# Fitting a minibinder to the avian leukosis virus integrase

How does a small helical protein hold on to a surface made largely of loops, where long, positively charged side chains lie among a few nonpolar ones? Charged groups resist losing their water, so a binder has to offer them partners while also covering the hydrophobic surface nearby. This site poses that problem on the integrase catalytic domain of the Gag-Pol polyprotein from avian leukosis virus subgroup A.

Target sequence: RGLGPLQIWQTDFTLEPRMAPRSWLAVTVDTASSAIVVTQHGRVTSVAAQHHWATAIAVLGRPKAIKTDNGSCFTSKSTREWLARWGIAHTTGIPGNSQGQAMVERANRLLKDKIRVLAEGDGFMKRIPTSKQGELLAKAMYALNHFERGENTKTPIQKHWRPT

Starting minibinder, 92 residues: MSDLKDLAENVKDPKLKKLIEESDKKLMEALEKYLKKVDEGMDPDEAERLYKKEARKIYRDLAKEAEKLGYDLKNALGLGDGPDSEIKKLKR

The two are predicted to dock like this:
Amino acid sequence: RGLGPLQIWQTDFTLEPRMAPRSWLAVTVDTASSAIVVTQHGRVTSVAAQHHWATAIAVLGRPKAIKTDNGSCFTSKSTREWLARWGIAHTTGIPGNSQGQAMVERANRLLKDKIRVLAEGDGFMKRIPTSKQGELLAKAMYALNHFERGENTKTPIQKHWRPT
Amino acid sequence: MSDLKDLAENVKDPKLKKLIEESDKKLMEALEKYLKKVDEGMDPDEAERLYKKEARKIYRDLAKEAEKLGYDLKNALGLGDGPDSEIKKLKR
Repeated sequence: RGLGPLQIWQTDFTLEPRMAPRSWLAVTVDTASSAIVVTQHGRVTSVAAQHHWATAIAVLGRPKAIKTDNGSCFTSKSTREWLARWGIAHTTGIPGNSQGQAMVERANRLLKDKIRVLAEGDGFMKRIPTSKQGELLAKAMYALNHFERGENTKTPIQKHWRPT
Repeated sequence: MSDLKDLAENVKDPKLKKLIEESDKKLMEALEKYLKKVDEGMDPDEAERLYKKEARKIYRDLAKEAEKLGYDLKNALGLGDGPDSEIKKLKR
């Protein structure tokens, strides 16, 4: 866990069948601010991870390090070279044996729950129509970043840009 | 879990490459199957669980078939203790 924003991110892919056919969500959380960036992909590939991180950097700024699991999309030569070109350190871990992925796992659950609630509120009990997926995903990400979570008095995006 | 398309692109042995590509097709077919089941009424969370179960089996079967060709893919497939992108050639 980083001591401030843009120190350590956690990134993971999670499957969300409601978003078919681009059912893979790449999720990054800043471990200090709890700010979340999500992008939607059809496959878990090195290119998808790199595109996701380019988007996350555009939104949140460039981190010093990113922590992931051992998936090949994150550990491939192409991805290692991409991260090196951006000057971003990379760490991985074995679940339960390292720094862990607890924050991104929680972010995945919060995101999928928000997607479900928004989808069901719009009447989409199963798959979200493709034409509605982009806006719905954006609404979910907005809610997670711009509303206070739990007993925090600052939103994640406030914590990200105005740290203590 | 490794992306088999990425893995296959870096393999020079044509027999191993074909094996990985065939397993990638099985993964894509499994995903499409469960996404169709969601359209037909399956709970999306159950579909995710079932796909992950089938995907793990495909990965394990691929690792076994790769061993018959003289390769240890466990690390490349996220089943071992080493770096995920490492492919070891087994001694004969």

All structures and effects on binding here are a prediction model's presumably reasonable guesses, not measurements. Each candidate makes one edit to the current lead, the best design so far.

## The helix 2–3 corner and helix 4

P44Y, in helix 3, is predicted to be deleterious. In the starting design, Pro44 rests against the target's Arg18 and Lys126. With tyrosine there, the binder can no longer be placed reliably. The large ring may not fit where the compact proline sits, or the helix may depend on proline's restricted backbone.

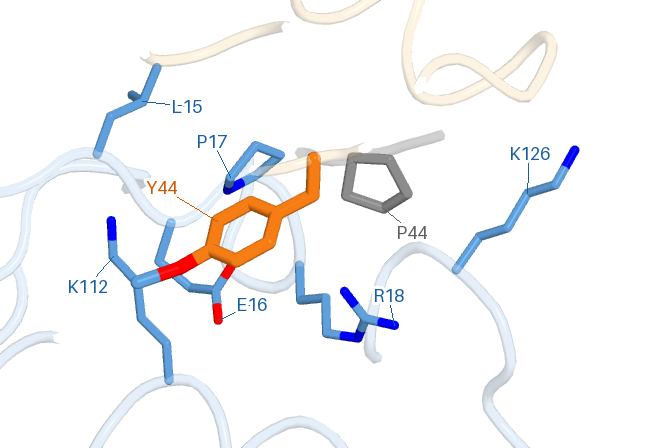
P44Y near target Pro17, Arg18 and Lys126, with the old side chain in gray, the new one in orange and the target's residues in blue. In every panel, a dashed line is a polar contact in that particular model; the text counts only contacts that most of the models share.

With D84S, in helix 4, predicted binding is unchanged. Aspartate only grazes target Thr75, and serine only grazes target Asn70. Elsewhere, the binder's Met1 gains a backbone hydrogen bond to target Asp69, while its Tyr51 loses touch with target Trp24. The charge at position 84 appears dispensable, and the starting design remains the current lead.

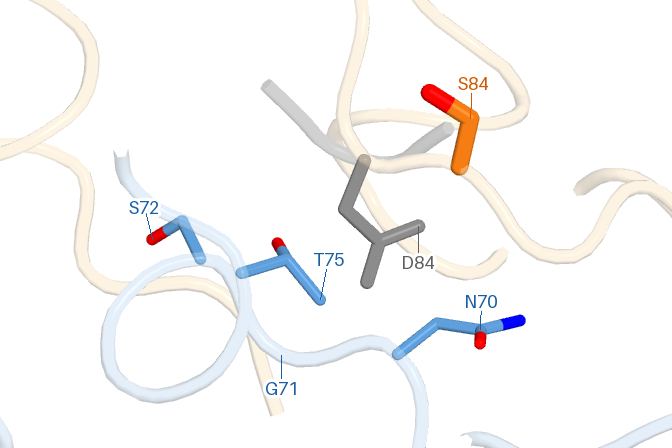
D84S beside target Asn70, Gly71, Ser72 and Thr75.

V38L, in helix 2, is predicted to be very harmful. Val38 lies against target Lys126, whereas the leucine candidate has no dependable binding position. Leucine adds just one carbon, but it also branches farther from the backbone, so shape may matter here as much as hydrophobicity.

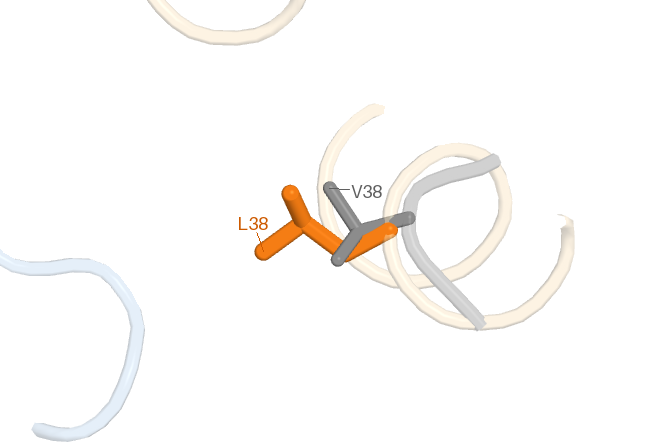
V38L, with the old binder laid onto the new pose and no target residue close enough to be drawn.

S85P, in helix 4, is predicted to be neutral and is not kept. Serine's hydrogen bond to the backbone of target Thr75 gives way to a nonpolar contact between proline and the same residue. The binder's Asp81 also reaches target Pro95, while its Pro44 leaves target Lys126. The gains and losses seem to cancel.

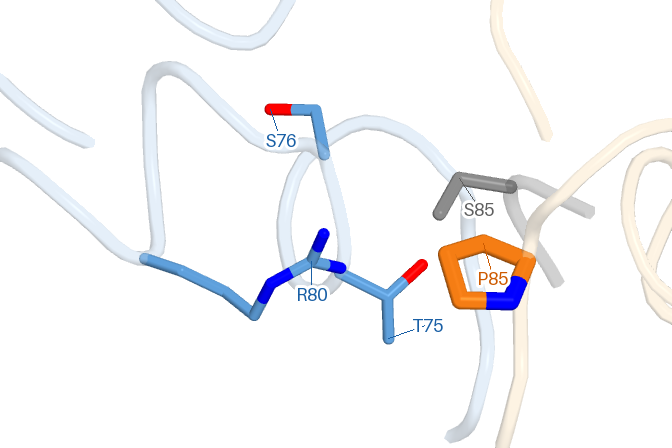
S85P with target Thr75, Ser76 and Arg80.

The D84L candidate is inferior by the score. Like serine before it, leucine merely brushes target Asn70. The larger change is at the binder's N-terminus: Asp3 loses its salt bridge to target Arg43 and its contacts with target Val44 and Thr45, and Met1 moves in against that loop. This rearrangement may account for the cost, though the contacts at position 84 do not explain why it happens.

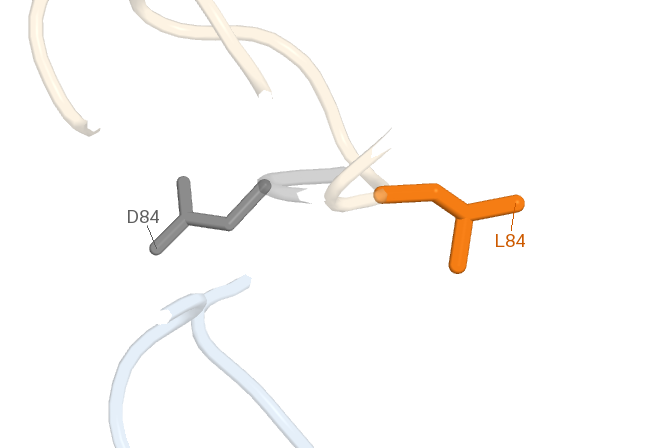
D84L, with the old binder superimposed on the new pose and no target residue within drawing range.

## The N-terminal segment and helix 3

D6F, in helix 1, is predicted to be harmful, though with some doubt. Asp6 hydrogen-bonds to both the backbone and the side chain of target Ser46. Phenylalanine can make neither bond and leans on target Ser76 instead. The binder's Asp3 also shifts from target Arg43, Val44 and Thr45 toward Ser72. The new contacts probably do not repay the lost polar ones.

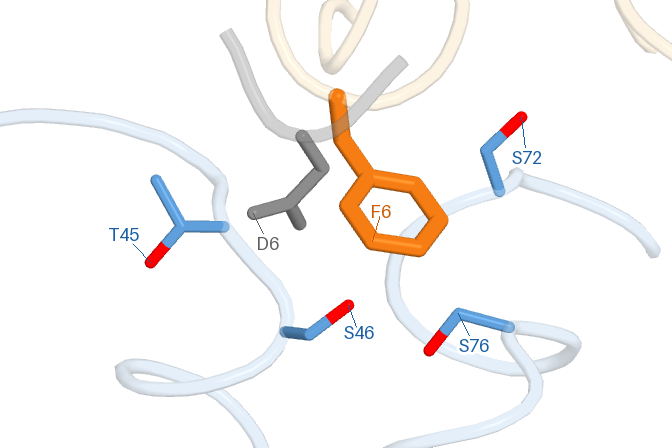
D6F among target Thr45, Ser46, Ser72 and Ser76.

Predicted binding is reduced by Y51I, in helix 3. The tyrosine ring covers target Leu15 and Trp24, a hydrophobic patch on the strands, and with isoleucine the model is unsure where the binder sits. A shorter, branched side chain presumably lacks the reach and flat face that suit this patch.

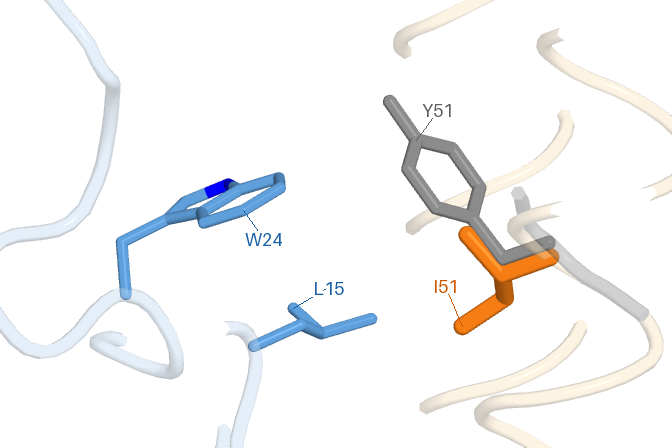
Y51I opposite target Leu15 and Trp24.

D3V, in the N-terminal loop, is predicted to be harmless, but it does not displace the current lead. Valine retains the contact with target Val44 and the backbone hydrogen bond to target Ser72, while giving up target Thr45 and the salt bridge to target Arg43. That bridge therefore looks expendable, and its loss alone is unlikely to explain the results for D84L and D6F.

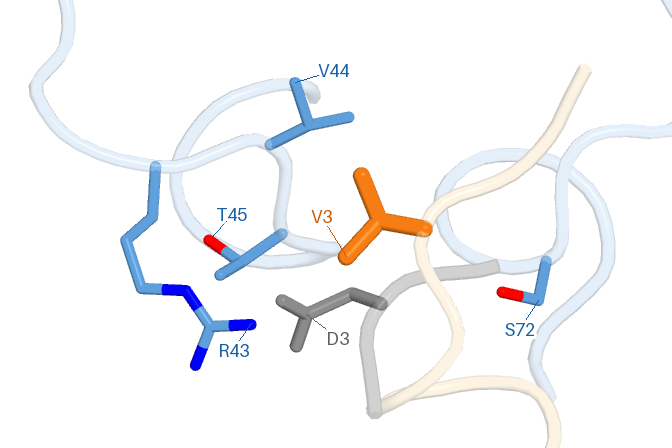
D3V with target Arg43, Val44, Thr45 and Ser72.

R60K, in helix 3, is predicted to be slightly beneficial, and this candidate becomes the current lead. Neither arginine nor lysine makes a lasting contact with the target, and the charge is conserved. The only new feature is that the binder's Lys5 lies close to the like charge of target Arg43, so the contacts do not explain the small gain.

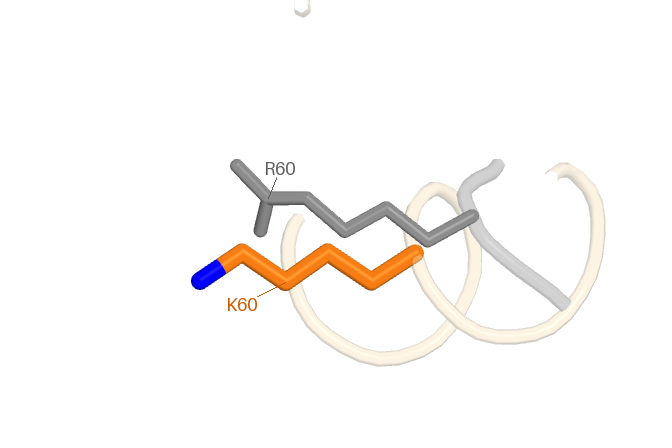
R60K, with no target residue near enough to be shown.

## Around the target's Arg43, Leu15 and Thr75

D24Q, in helix 2, is predicted to be strongly deleterious. Asp24 forms a salt bridge with target Arg43, and the glutamine candidate yields no trustworthy complex. Glutamine can still hydrogen-bond, but it is both uncharged and longer. This edit alone cannot tell which difference matters.

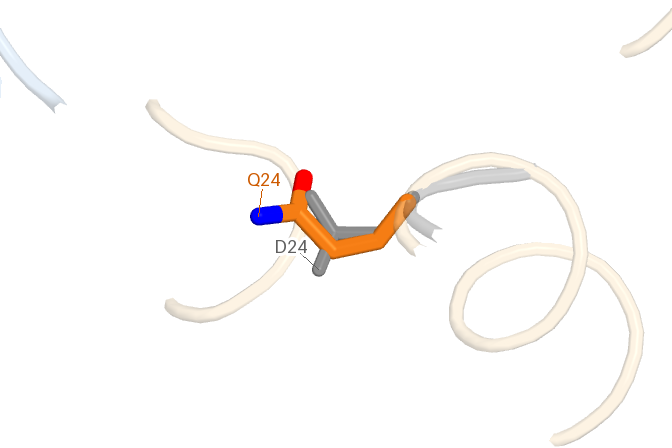
D24Q, with the old binder overlaid on the new pose and no target residue close enough to appear.

L31V, farther along helix 2, is inferior to the current lead by the score. Leu31 touches target Leu15, and shortening it leaves the binder's placement uncertain. Valine may fall short of the hydrophobic patch, and its branching next to the backbone also suits a helix less well.

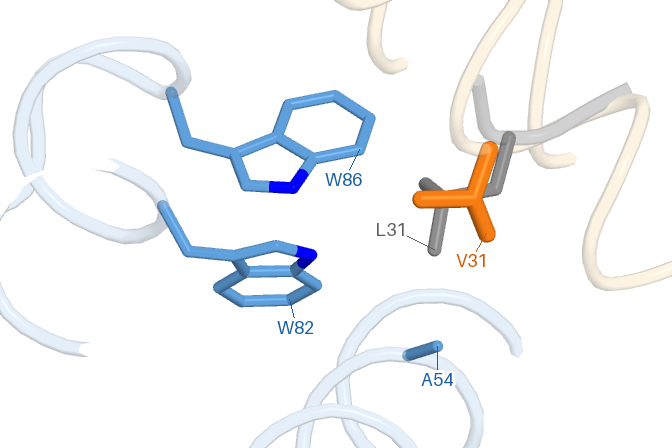
L31V, with the old binder laid onto the new pose and target Ala54, Trp82 and Trp86 drawn.

M28S, in the same helix, leaves predicted binding unchanged and is not carried forward. Methionine lies along target Arg43, while serine hydrogen-bonds to it. Arginine has both a hydrocarbon stem and a polar tip, which may be why either partner serves. A new contact between the binder's Leu31 and target Trp24 could also offset the lost bulk.

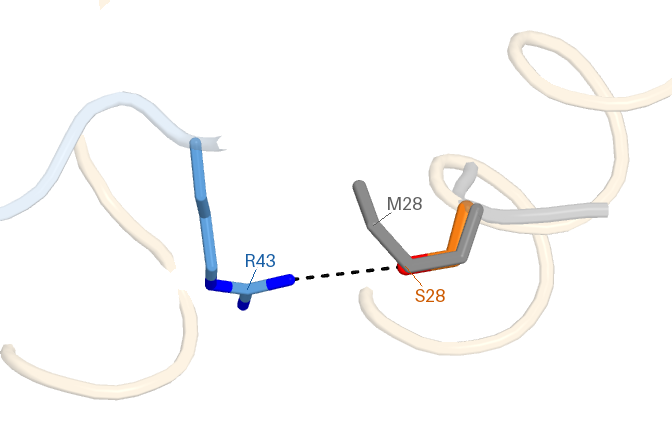
M28S next to target Arg43.

With D24N, predicted binding is sharply reduced. Asparagine is close to aspartate in size and shape, but it cannot form the salt bridge to target Arg43, and again the binder has no reliable placement. Since both amides fare so poorly, the negative charge is the likely requirement. Compare D3V: two salt bridges to the same arginine can differ greatly in predicted value.

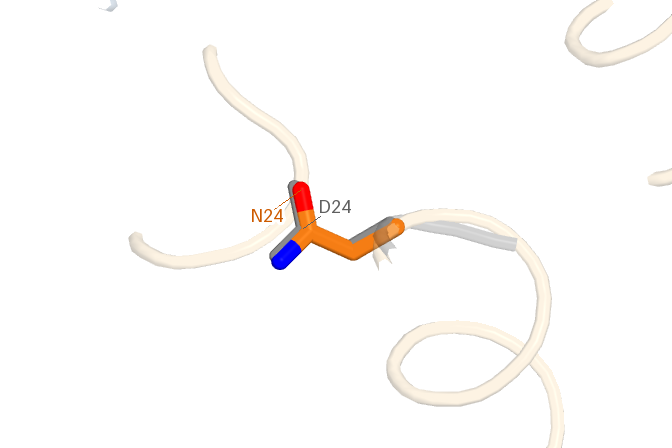
D24N, with the old binder superimposed on the new pose and no target residue near enough to draw.

D84N, back in helix 4, is predicted to be neutral and is set aside. Asp84 has no consistent target contact in the current lead, and asparagine only skims target Thr75 and Arg80. The same acid-to-amide swap that is costly at position 24 makes little difference here. Taken with D84S and D84L, it suggests that this peripheral position prefers a small polar side chain, charged or not.

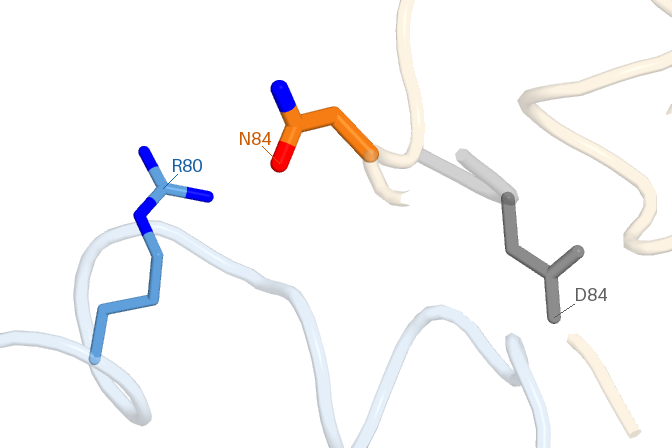
D84N, with the old binder laid onto the new pose and target Arg80 drawn.

## A binder loop and the target's Glu16–Ser23 loop

L73P, in a binder loop, is predicted to be highly beneficial and joins R60K in the current lead. Neither leucine nor proline stays in contact with the target. The binder shifts its position, however, bringing its Leu31 against target Trp24 and its Lys89 into a salt bridge with target Asp69. Proline restricts backbone rotation, so it may favor a loop shape that presents the helices better, an indirect effect that can only be inferred.

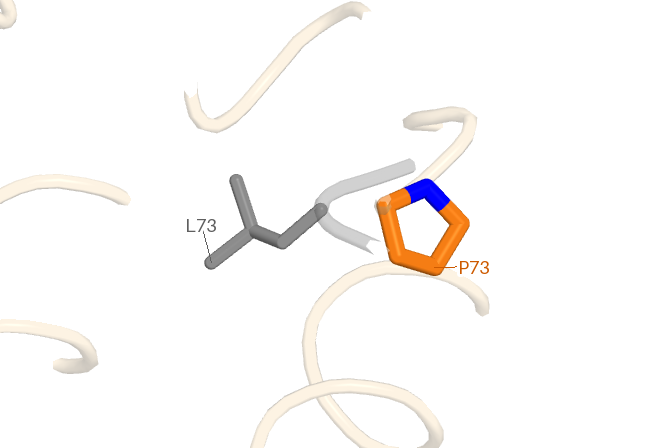
L73P, with no target residue close enough to be drawn.

The D45Y candidate, edited in helix 3, is far inferior by the score. Asp45 pairs its charge with target Arg18. Tyrosine instead lies against target Arg116 and hydrogen-bonds to it, and the bridge from the binder's Lys89 to target Asp69 also disappears. Several contacts form elsewhere, but they apparently cannot replace these charge pairs.

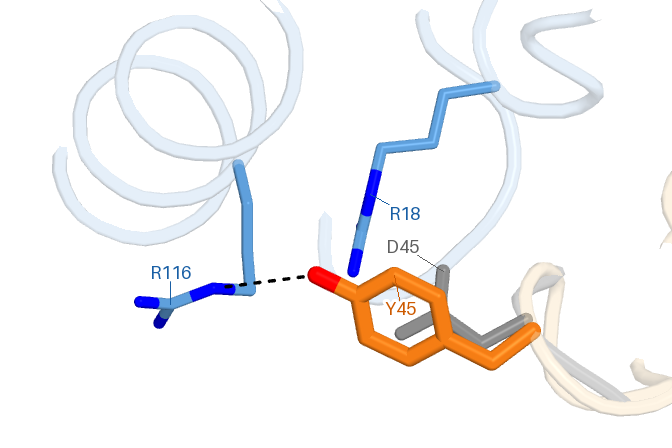
D45Y with target Arg18 and Arg116.

Predicted binding is improved by L35E, in helix 2, and the edit is kept. Leucine touches target Pro17, Ala20 and Ser23. Glutamate stays against Ala20 and Ser23, trades Pro17 for Pro21, and adds hydrogen bonds to both the backbone and the side chain of Ser23. It plausibly suits this loop because its stem preserves packing while its carboxylate satisfies exposed polar groups.

Other contacts move too. The binder's Met1 gains contacts with target Phe13 and Cys73, its Asp3 replaces Asp6 at the backbone of target Ser46, and its Leu31 leaves target Leu15. The gain may therefore not be wholly local.

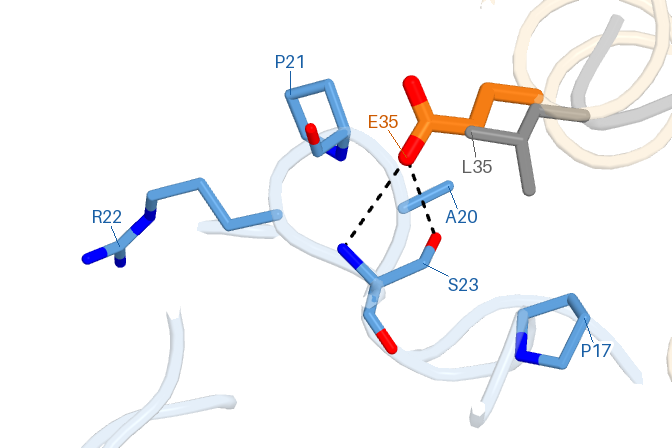
L35E against target Pro17, Ala20, Pro21, Arg22 and Ser23.

## The whole interface

The best design carries L35E, R60K and L73P. It is far superior to the start by the score, and its interface is predicted with confidence.

Final sequence: MSDLKDLAENVKDPKLKKLIEESDKKLMEALEKYEKKVDEGMDPDEAERLYKKEARKIYKDLAKEAEKLGYDPKNALGLGDGPDSEIKKLKR

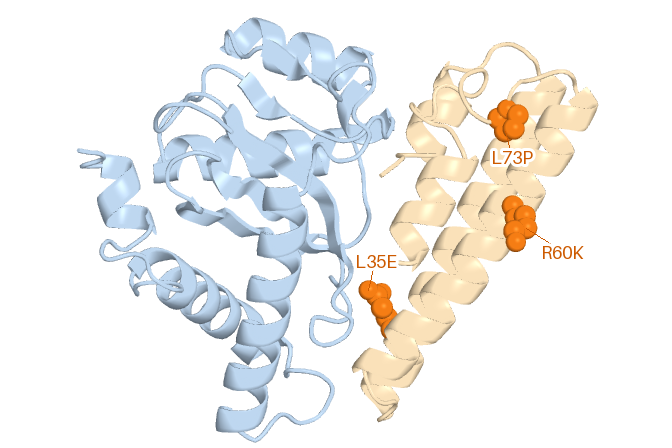
The final complex, with the target in pale blue, the binder in pale orange and the side chains that differ from the start as orange spheres.

The predictions favor a binder that meets this target's arginines with well-placed acids: Asp24 for target Arg43 and Asp45 for target Arg18. Glutamate is preferred to leucine at binder position 35, where it hydrogen-bonds to target Ser23. The modelled complex also pairs the binder's Asp39, Glu48, Lys89 and Arg92 with the target's Arg127, Lys112, Asp69 and Glu105, respectively, though no edit tests those positions.

For packing, the predictions favor compact Val38 and Pro44 beside target Pro17, and an aromatic Tyr51 over target Leu15. They also prefer leucine to valine at binder position 31 and, away from the contact surface, proline at position 73. Binder positions 3, 28 and 85 tolerate the substitutions tried, and position 84 accepts small polar residues.

The edits to avoid, by these predictions, are those that remove the binder's charge at position 24 or 45, add bulk at 38 or 44, or shorten the side chain at 31 or 51. A large hydrophobic residue is also disfavored at position 84, and probably at position 6.